Q: The target is UPF0262 protein ENJ57_02930 from a Hyphomicrobiales bacterium: MTQNEYLADVILDEKSLSPASRDIMHERQMAIYDLLEENSFHVIGASGGPYILHLSAVENRLAFQISDEKGSFRHVILLSMTSFRKVIKEYFALLEVYFEAIRNASPSRIEAIDMGRRGIHDEGSEILKTRLEGKVEVDKATARRLFTLICALHWKP

The starting nanobody, numbered sequentially along the chain, is: QVQLVESGGGLVQTGDSLRLSCAASGRTSDIQILGWFRQAPGKERELVAAILRSGSITYYADFAKGRFTISRDNAKNMLYLRMSSLKPEDTAVYYCAAIDREDATVGEEWYNYWGQGTQVTVSS

Modelled complex:
């Protein structure tokens, strides 16, 4: 891998995305922070990074507009959200169960719910990594953090 | 199936403007990205500009920025490329191309429909 193959910034096109409560906006910012802290992001066919990623929603698709820091390189990736619909729904369902459980459930029940959450997250991250093949190469950690961000973009209060 | 037919090419002089058109027919509702490519003699085909179905996102190669404008008319199933400040190095066959895949990017290998091309020649 050449050096500088990473995301230096992620910018959300808020006009195209679901309206967000204060809590959802915080979750999105934390997901971006976690992703940017350390990541591997290689755009196939590009001359190299680091990259700036603009994310926007276009119908049932997520558009990745990728540029270098000076804006001289640009690339567009369009991903269908169809294959993620089920796993994102399951992720949010378990997240709701988790938040209810931490108030009143036994430690063993909380651990079981948390294991289920991690399993769904791993599944969604693997789907994302596979759908990016041929377009962008990411390592597992980057795929997980990017999937977390994608979930936060589709969270409906 | 989608068919693409280019028109509007011709011989012009340096500094002139020219508008290329591309008529799309067939199952055009599935098209996600439309683009213009060009190929000069002895060179590889290269992306000039691309536009999403919605029209919300456009992409331009560096040589096209500021000089070329891609646009579309969904009602007429037309794609356009307005070229201004033309130079001899813009001489090429220009192709209209389309992607109907669920996942896509603007790289040449992702376009699955191509027109026959229209020649643009810019004299000095």
């Amino acid at each position: 891998m050449t050096q500088n193959e990473y995301l230096a910034d992620v910018i959300l096109d808020e006009k195209s995305l679901s309206p967000a409560s204060r809590d959802i906006m915080h979750e999105r910012q934390m997901a971006i922070y976690d992703l940017l802290e350390e990541n591997s992001f290689h755009v196939i066919g590009a001359s190299g990074g680091p990259y700036i990623l603009h994310l926007s929603a276009v119908e049932n698709r997520l558009a990745f507009q990728i540029s270098d820091e000076k804006g001289s390189f640009r690339h567009v990736i369009l991903l269908s959200m169809t294959s993620f619909r089920k796993v994102i729904k399951e992720y949010f369902a378990l997240l709701e169960v988790y938040f209810e459980a931490i108030r009143n459930a036994s430690p063993s029940r909380i651990e079981a719910i948390d294991m289920g959450r991690r399993g769904i997250h791993d599944e969604g991250s693997e789907i994302l990594k596979t759908r990016l093949e041929g377009k962008v190469e990411v390592d597992k950690a980057t795929a997980r953090r990017l999937f977390t961000l994608i979930c936060a973009l589709h969270w409906k209060p | 199936q989608v068919q693409l037919v280019e028109s509007g090419g011709g011989l012009v002089q340096t500094g002139d403007s020219l508008r290329l058109s591309c008529a799309a027919s067939g199952r055009t509702s599935d098209i996600q990205i439309l683009g213009w490519f060009r190929q000069a003699p002895g060179k590889e085909r290269e992306l000039v500009a691309a536009i999403l179905r919605s029209g919300s996102i456009t992409y331009y190669a560096d040589f096209a920025k500021g000089r070329f404008t891609i646009s579309r008319d969904n009602a007429k199933n037309m794609l356009y490329l307005r070229m201004s400040s033309l130079k001899p190095e813009d001489t090429a066959v220009y192709y209209c191309a389309a992607i109907d895949r669920e996942d896509a990017t603007v790289g040449e290998e992702w376009y699955n429909y191509w027109g026959q091309g229209t020649q643009v020649t810019v004299s000095s």

A: Every structure and binding call here comes from prediction, and none from measurement.

Q: What happens to binding when the binder carries L52R, in CDR2?

A: Binding probably deteriorates. The edit trades a hydrophobic leucine for a long, positively charged arginine. Neither version can be placed reliably on the target, so contacts cannot explain the loss. The starting design remains the template, the best design so far, on which each step builds.

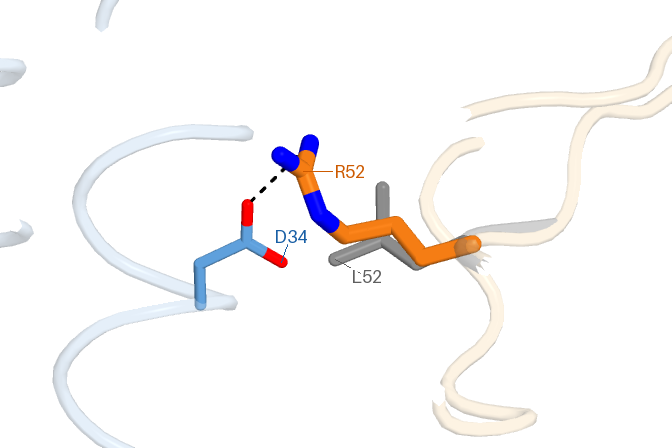
L52R near target Asp34, with the old binder laid onto the new pose, the old side chain gray, the new one orange and target residues blue. Each close-up shows one of several predicted models, with close polar atoms joined by dashes; the description keeps to bonds found in a majority of the models.

Q: Does Q32L, in CDR1, improve affinity?

A: No, predicted affinity drops. Leucine lacks glutamine's amide, which can donate and accept hydrogen bonds. The binder's placement is uncertain before and after, so no particular bond can be blamed. The edit is discarded.

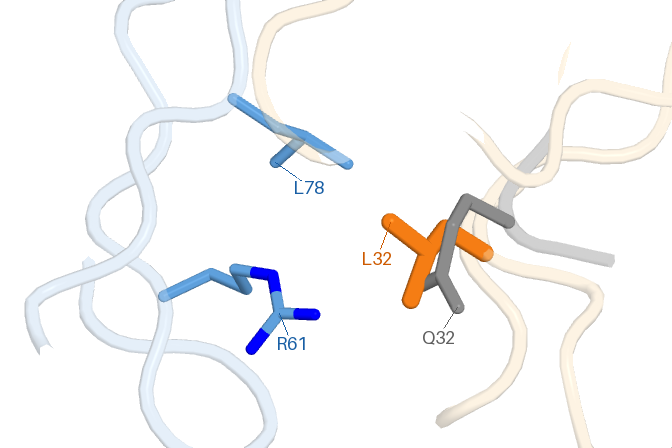
Q32L with target Arg61 and Leu78.

Q: Suppose D103N were present in CDR3. Would this be a poorer binder?

A: Yes, a poorer one, by prediction. Asparagine keeps roughly the shape of aspartate but removes its negative charge. That hints that the charge is useful, though neither model is settled enough to show a partner for it.

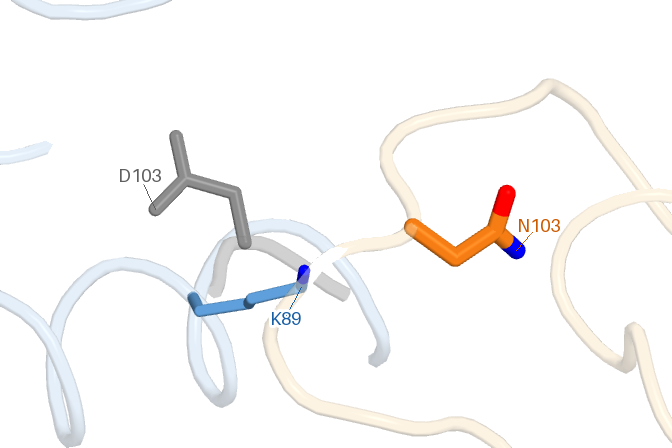
D103N near target Lys89, with the old binder laid onto the new pose.

Q: Do L52K, S56P and Y59H together weaken or strengthen binding?

A: They are predicted to weaken it. In CDR2, lysine replaces a hydrophobic side chain, proline restricts the backbone and histidine supplies a smaller ring. With no dependable pose and the edits made together, the cause stays open, and none is kept.

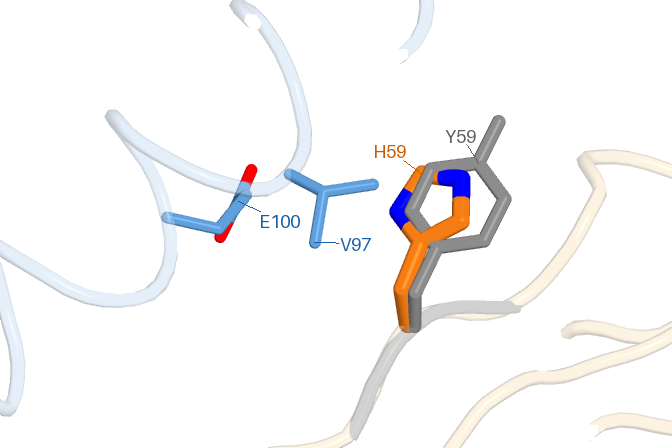
Y59H near target Val97 and Glu100, with the old binder laid onto the new pose.

Q: What is the net effect of giving the template D103S?

A: A net loss in computed binding. Serine is polar, but shorter than aspartate and uncharged. The docking remains uncertain, so this suggests only that polarity alone is not enough at this CDR3 position.

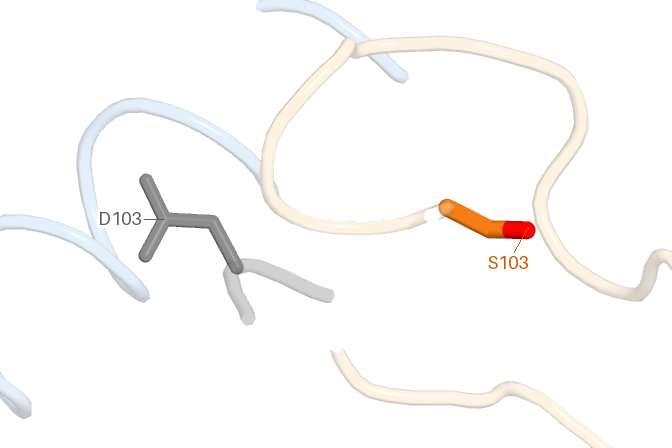
D103S, with the old binder laid onto the new pose and no target residue close enough to draw.

Q: State whether T105N, in CDR3, is favourable or unfavourable.

A: Unfavourable, as modelled. A compact, branched side chain with a hydroxyl gives way to a longer amide. There are no trustworthy contacts to account for the result, and the template keeps Thr105.

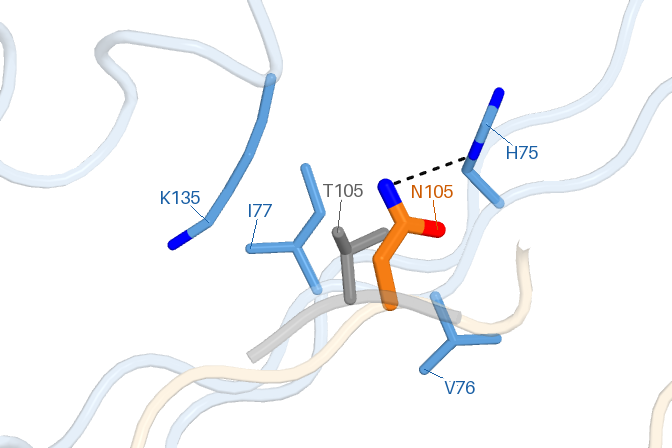
T105N with target His75, Val76, Ile77 and Lys135.

Q: What happens to binding with D103L?

A: It probably deteriorates. Leucine is close to aspartate in size, but puts a hydrocarbon where CDR3 has a carboxylate. The binder still finds no well-defined site, and the edit is dropped.

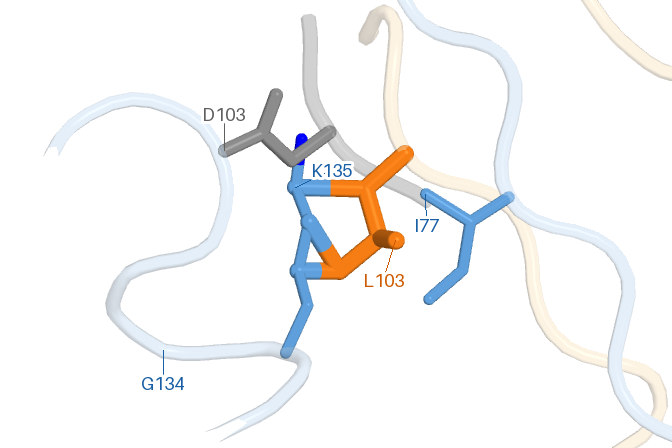
D103L near target Ile77, Gly134 and Lys135, with the old binder laid onto the new pose.

Q: Does D103F improve affinity?

A: No, affinity is expected to drop. The aromatic ring brings no reliable placement either. Asparagine, serine, leucine and phenylalanine differ widely, yet all remove the charge and all do worse. A reasonable inference is that the binder benefits from an acid here, so Asp103 stays.

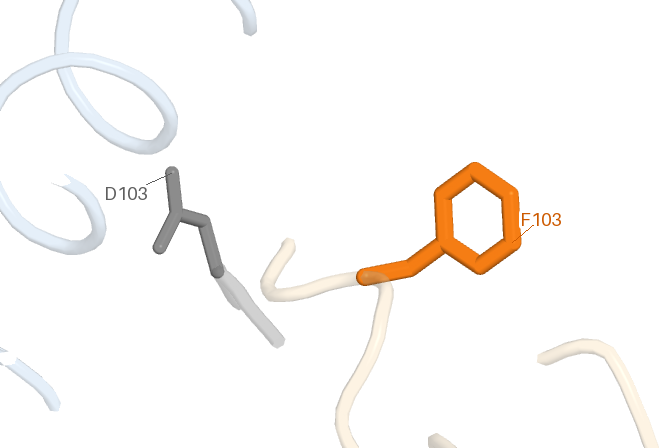
D103F, with the old binder laid onto the new pose and no target residue close enough to draw.

Q: Suppose S54T were present in CDR2. Would this be a poorer binder?

A: No, a better one in the prediction. With serine the pose is undetermined. With threonine the binder settles against a group of target strands, and its Thr54 rests on target Val58 and the neighbouring loop residue Glu59. Threonine keeps the hydroxyl and adds a methyl group, which plausibly suits a spot that is partly hydrophobic and partly polar. This variant becomes the template.

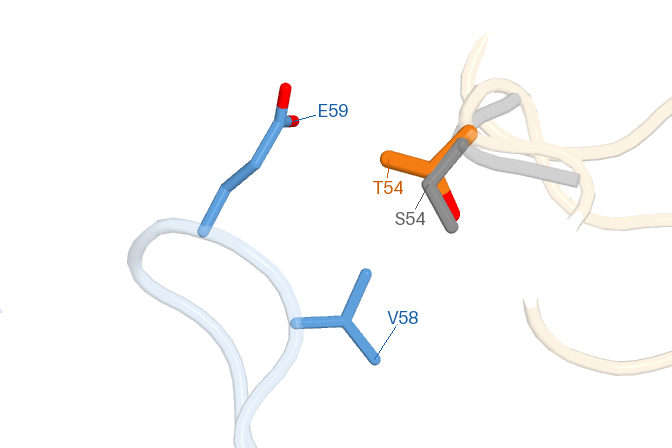
S54T with target Val58 and Glu59.

Q: Does Q32K weaken or strengthen binding?

A: It weakens predicted binding greatly. In the template, the binder's Gln32 lies against target Arg61 and forms a hydrogen bond with it. With lysine, the whole pose becomes unreliable. Both leucine and lysine lack an oxygen to accept a bond from arginine, which may explain why both fare worse, and lysine could add charge repulsion. Gln32 stays.

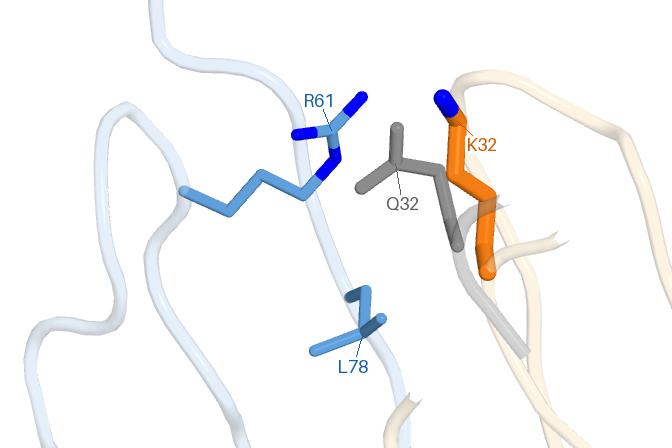
Q32K with target Arg61 and Leu78.

Q: What is the net effect of I33N, R53F and Y59N on the template?

A: A large net loss in modelled binding. Beforehand, the binder's Ile33 in CDR1 leans on target Leu78. In CDR2, its Arg53 forms a salt bridge with target Glu59, though it also sits near the like charge of target Arg61. Its Tyr59 covers target Arg74, His75 and Val76 and hydrogen-bonds to the Arg74 backbone.

Afterwards, no clear pose survives. The edits make a hydrophobic contact polar, remove a charge and take away a broad ring. Any of these could be responsible, and all are discarded.

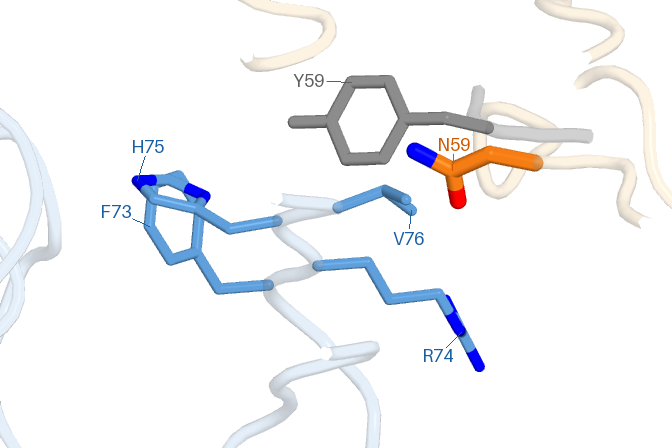
Y59N with target Phe73, Arg74, His75 and Val76.

Q: State whether T54N, A104F and T105V together are favourable or unfavourable.

A: Unfavourable, according to the prediction. In the template, Thr54 touches target Val58 and Glu59, while Ala104 makes a backbone-to-backbone hydrogen bond with target Leu78. The binder's Thr105 hydrogen-bonds to target His75 and the Val76 backbone, and sits against target Ile77 and Lys135.

The variant cannot be docked with confidence. Asparagine lacks threonine's methyl, phenylalanine may crowd the backbone pairing, and valine has no hydroxyl. These possibilities cannot be separated, and the template is unchanged.

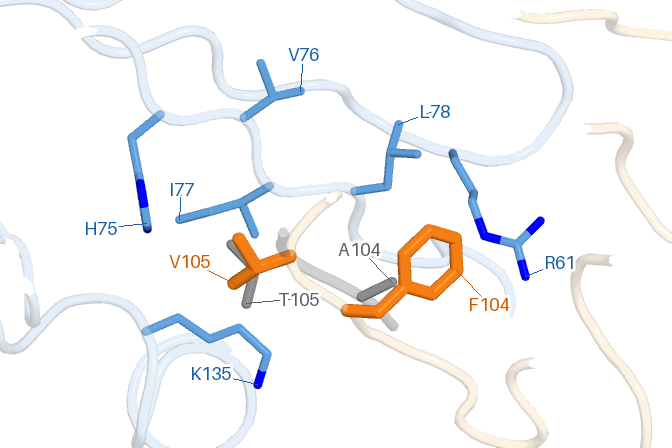
T105V and A104F with target Arg61, His75, Val76, Ile77, Leu78 and Lys135.

Q: What happens to binding when CDR3 carries T105S, V106I and W110Y?

A: Binding probably improves, and by a wide margin. The binder's Val106 only grazes target His75 and Val76, whereas Ile106 fits against both and gains a backbone-to-backbone hydrogen bond with Val76. Ser105 keeps contact with target Ile77, but lacks threonine's hydrogen bonds and its contact with Lys135. Tyr110 lies against target Lys135, as tryptophan does.

CDR3 may now sit more snugly along the target strand, outweighing the lost bonds, but no single edit can be credited. The template takes them all.

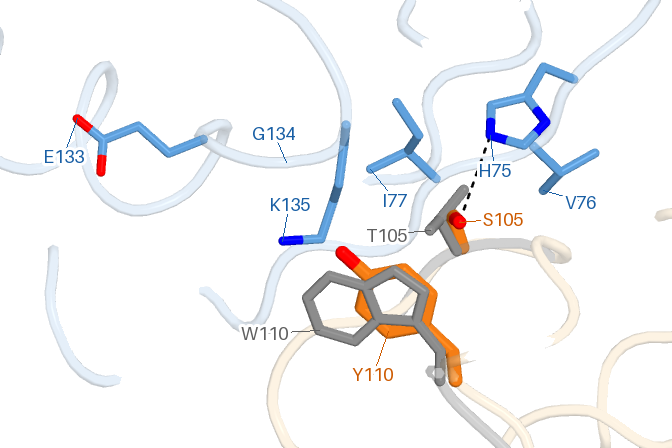
T105S and W110Y with target His75, Val76, Ile77, Glu133, Gly134 and Lys135.

Q: Does G55S, in CDR2, improve affinity?

A: Yes, predicted affinity improves. Glycine makes no lasting contact, while serine reaches target Val58. Other contacts shift too. The binder's Thr54 leaves Val58 and gains a hydrogen bond to target Glu59, while its Arg53 loses the salt bridge to that residue. Its Gln32 gives up the hydrogen bond to target Arg61 and gains contact with Leu78, and its Arg101 gains a backbone hydrogen bond to Arg61.

A small side chain may both fill a gap and steady the loop, although the gain could also come from this rearrangement. Ser55 joins the template.

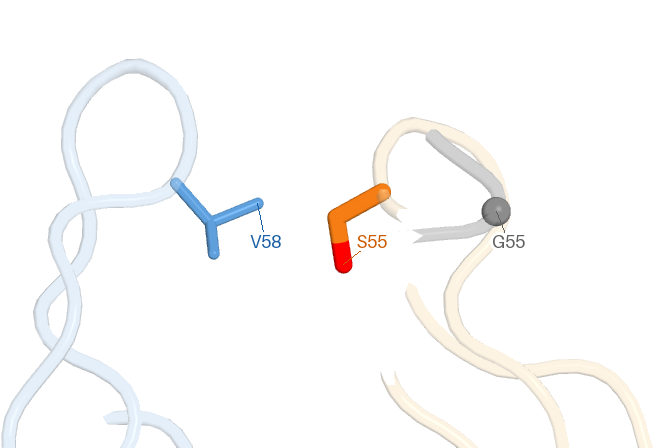
G55S with target Val58.

Q: Suppose I33V, Y59F and Y110S were present. Would this be a poorer binder?

A: Yes, a far poorer one is predicted. In CDR1, the shorter Val33 hardly reaches target Leu78, which Ile33 contacts well. The binder's Gln32 also leaves Leu78, while regaining its hydrogen bond to target Arg61. In CDR2, Phe59 rests on target Arg74 just as tyrosine does. In CDR3, Ser110 loses the contact that Tyr110 has with target Lys135.

Thinner packing around Leu78 and Lys135 is a likely cause, though the edits are not tested separately. None is kept.

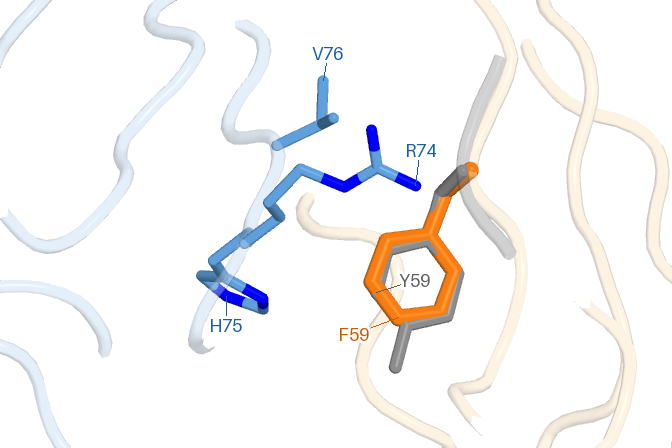
Y59F with target Arg74, His75 and Val76.

Q: Which design is best overall?

A: The template carrying S54T, G55S, T105S, V106I and W110Y. It is predicted to bind far better than the start, with a confidently modelled interface. Its sequence is: QVQLVESGGGLVQTGDSLRLSCAASGRTSDIQILGWFRQAPGKERELVAAILRTSSITYYADFAKGRFTISRDNAKNMLYLRMSSLKPEDTAVYYCAAIDREDASIGEEYYNYWGQGTQVTVSS

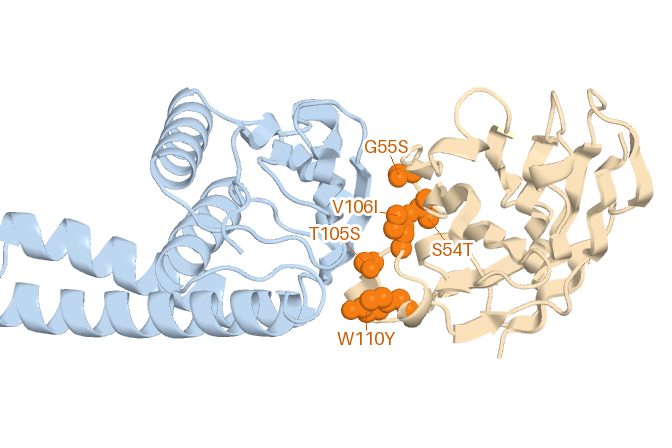
The whole final complex, with the target pale blue, the binder pale orange and side chains that differ from the start as orange spheres.

Q: What does this target want from a binder?

A: The predictions favour a CDR3 that pairs with the target strand running from Arg74 to Ser80. The binder's Ala104 and Ile106 make backbone hydrogen bonds with target Leu78 and Val76. Between them, a small hydroxyl side chain fits: in the final model, Ser105 touches target Ile77 and hydrogen-bonds to His75. Acids suit binder positions 102 and 103, both of which form salt bridges with Arg131 in a target helix. An aromatic ring at binder position 110 covers target Lys135.

In CDR1 and CDR2, the models favour neutral Gln32 beside target Arg61, and hydrophobic Ile33 and Leu52 against target Leu78. The binder's Ile57 meets target Gln65 and Val76, and its Tyr59 lies on target Arg74. Small polar side chains, Thr54 and Ser55, suit target Glu59 and Val58.

The predictions argue against removing the charge at binder position 103, placing leucine or lysine at 32, arginine at 52 or asparagine at 105. Shrinking the side chains at 33 and 110 also looks risky, though that evidence comes only from combined edits.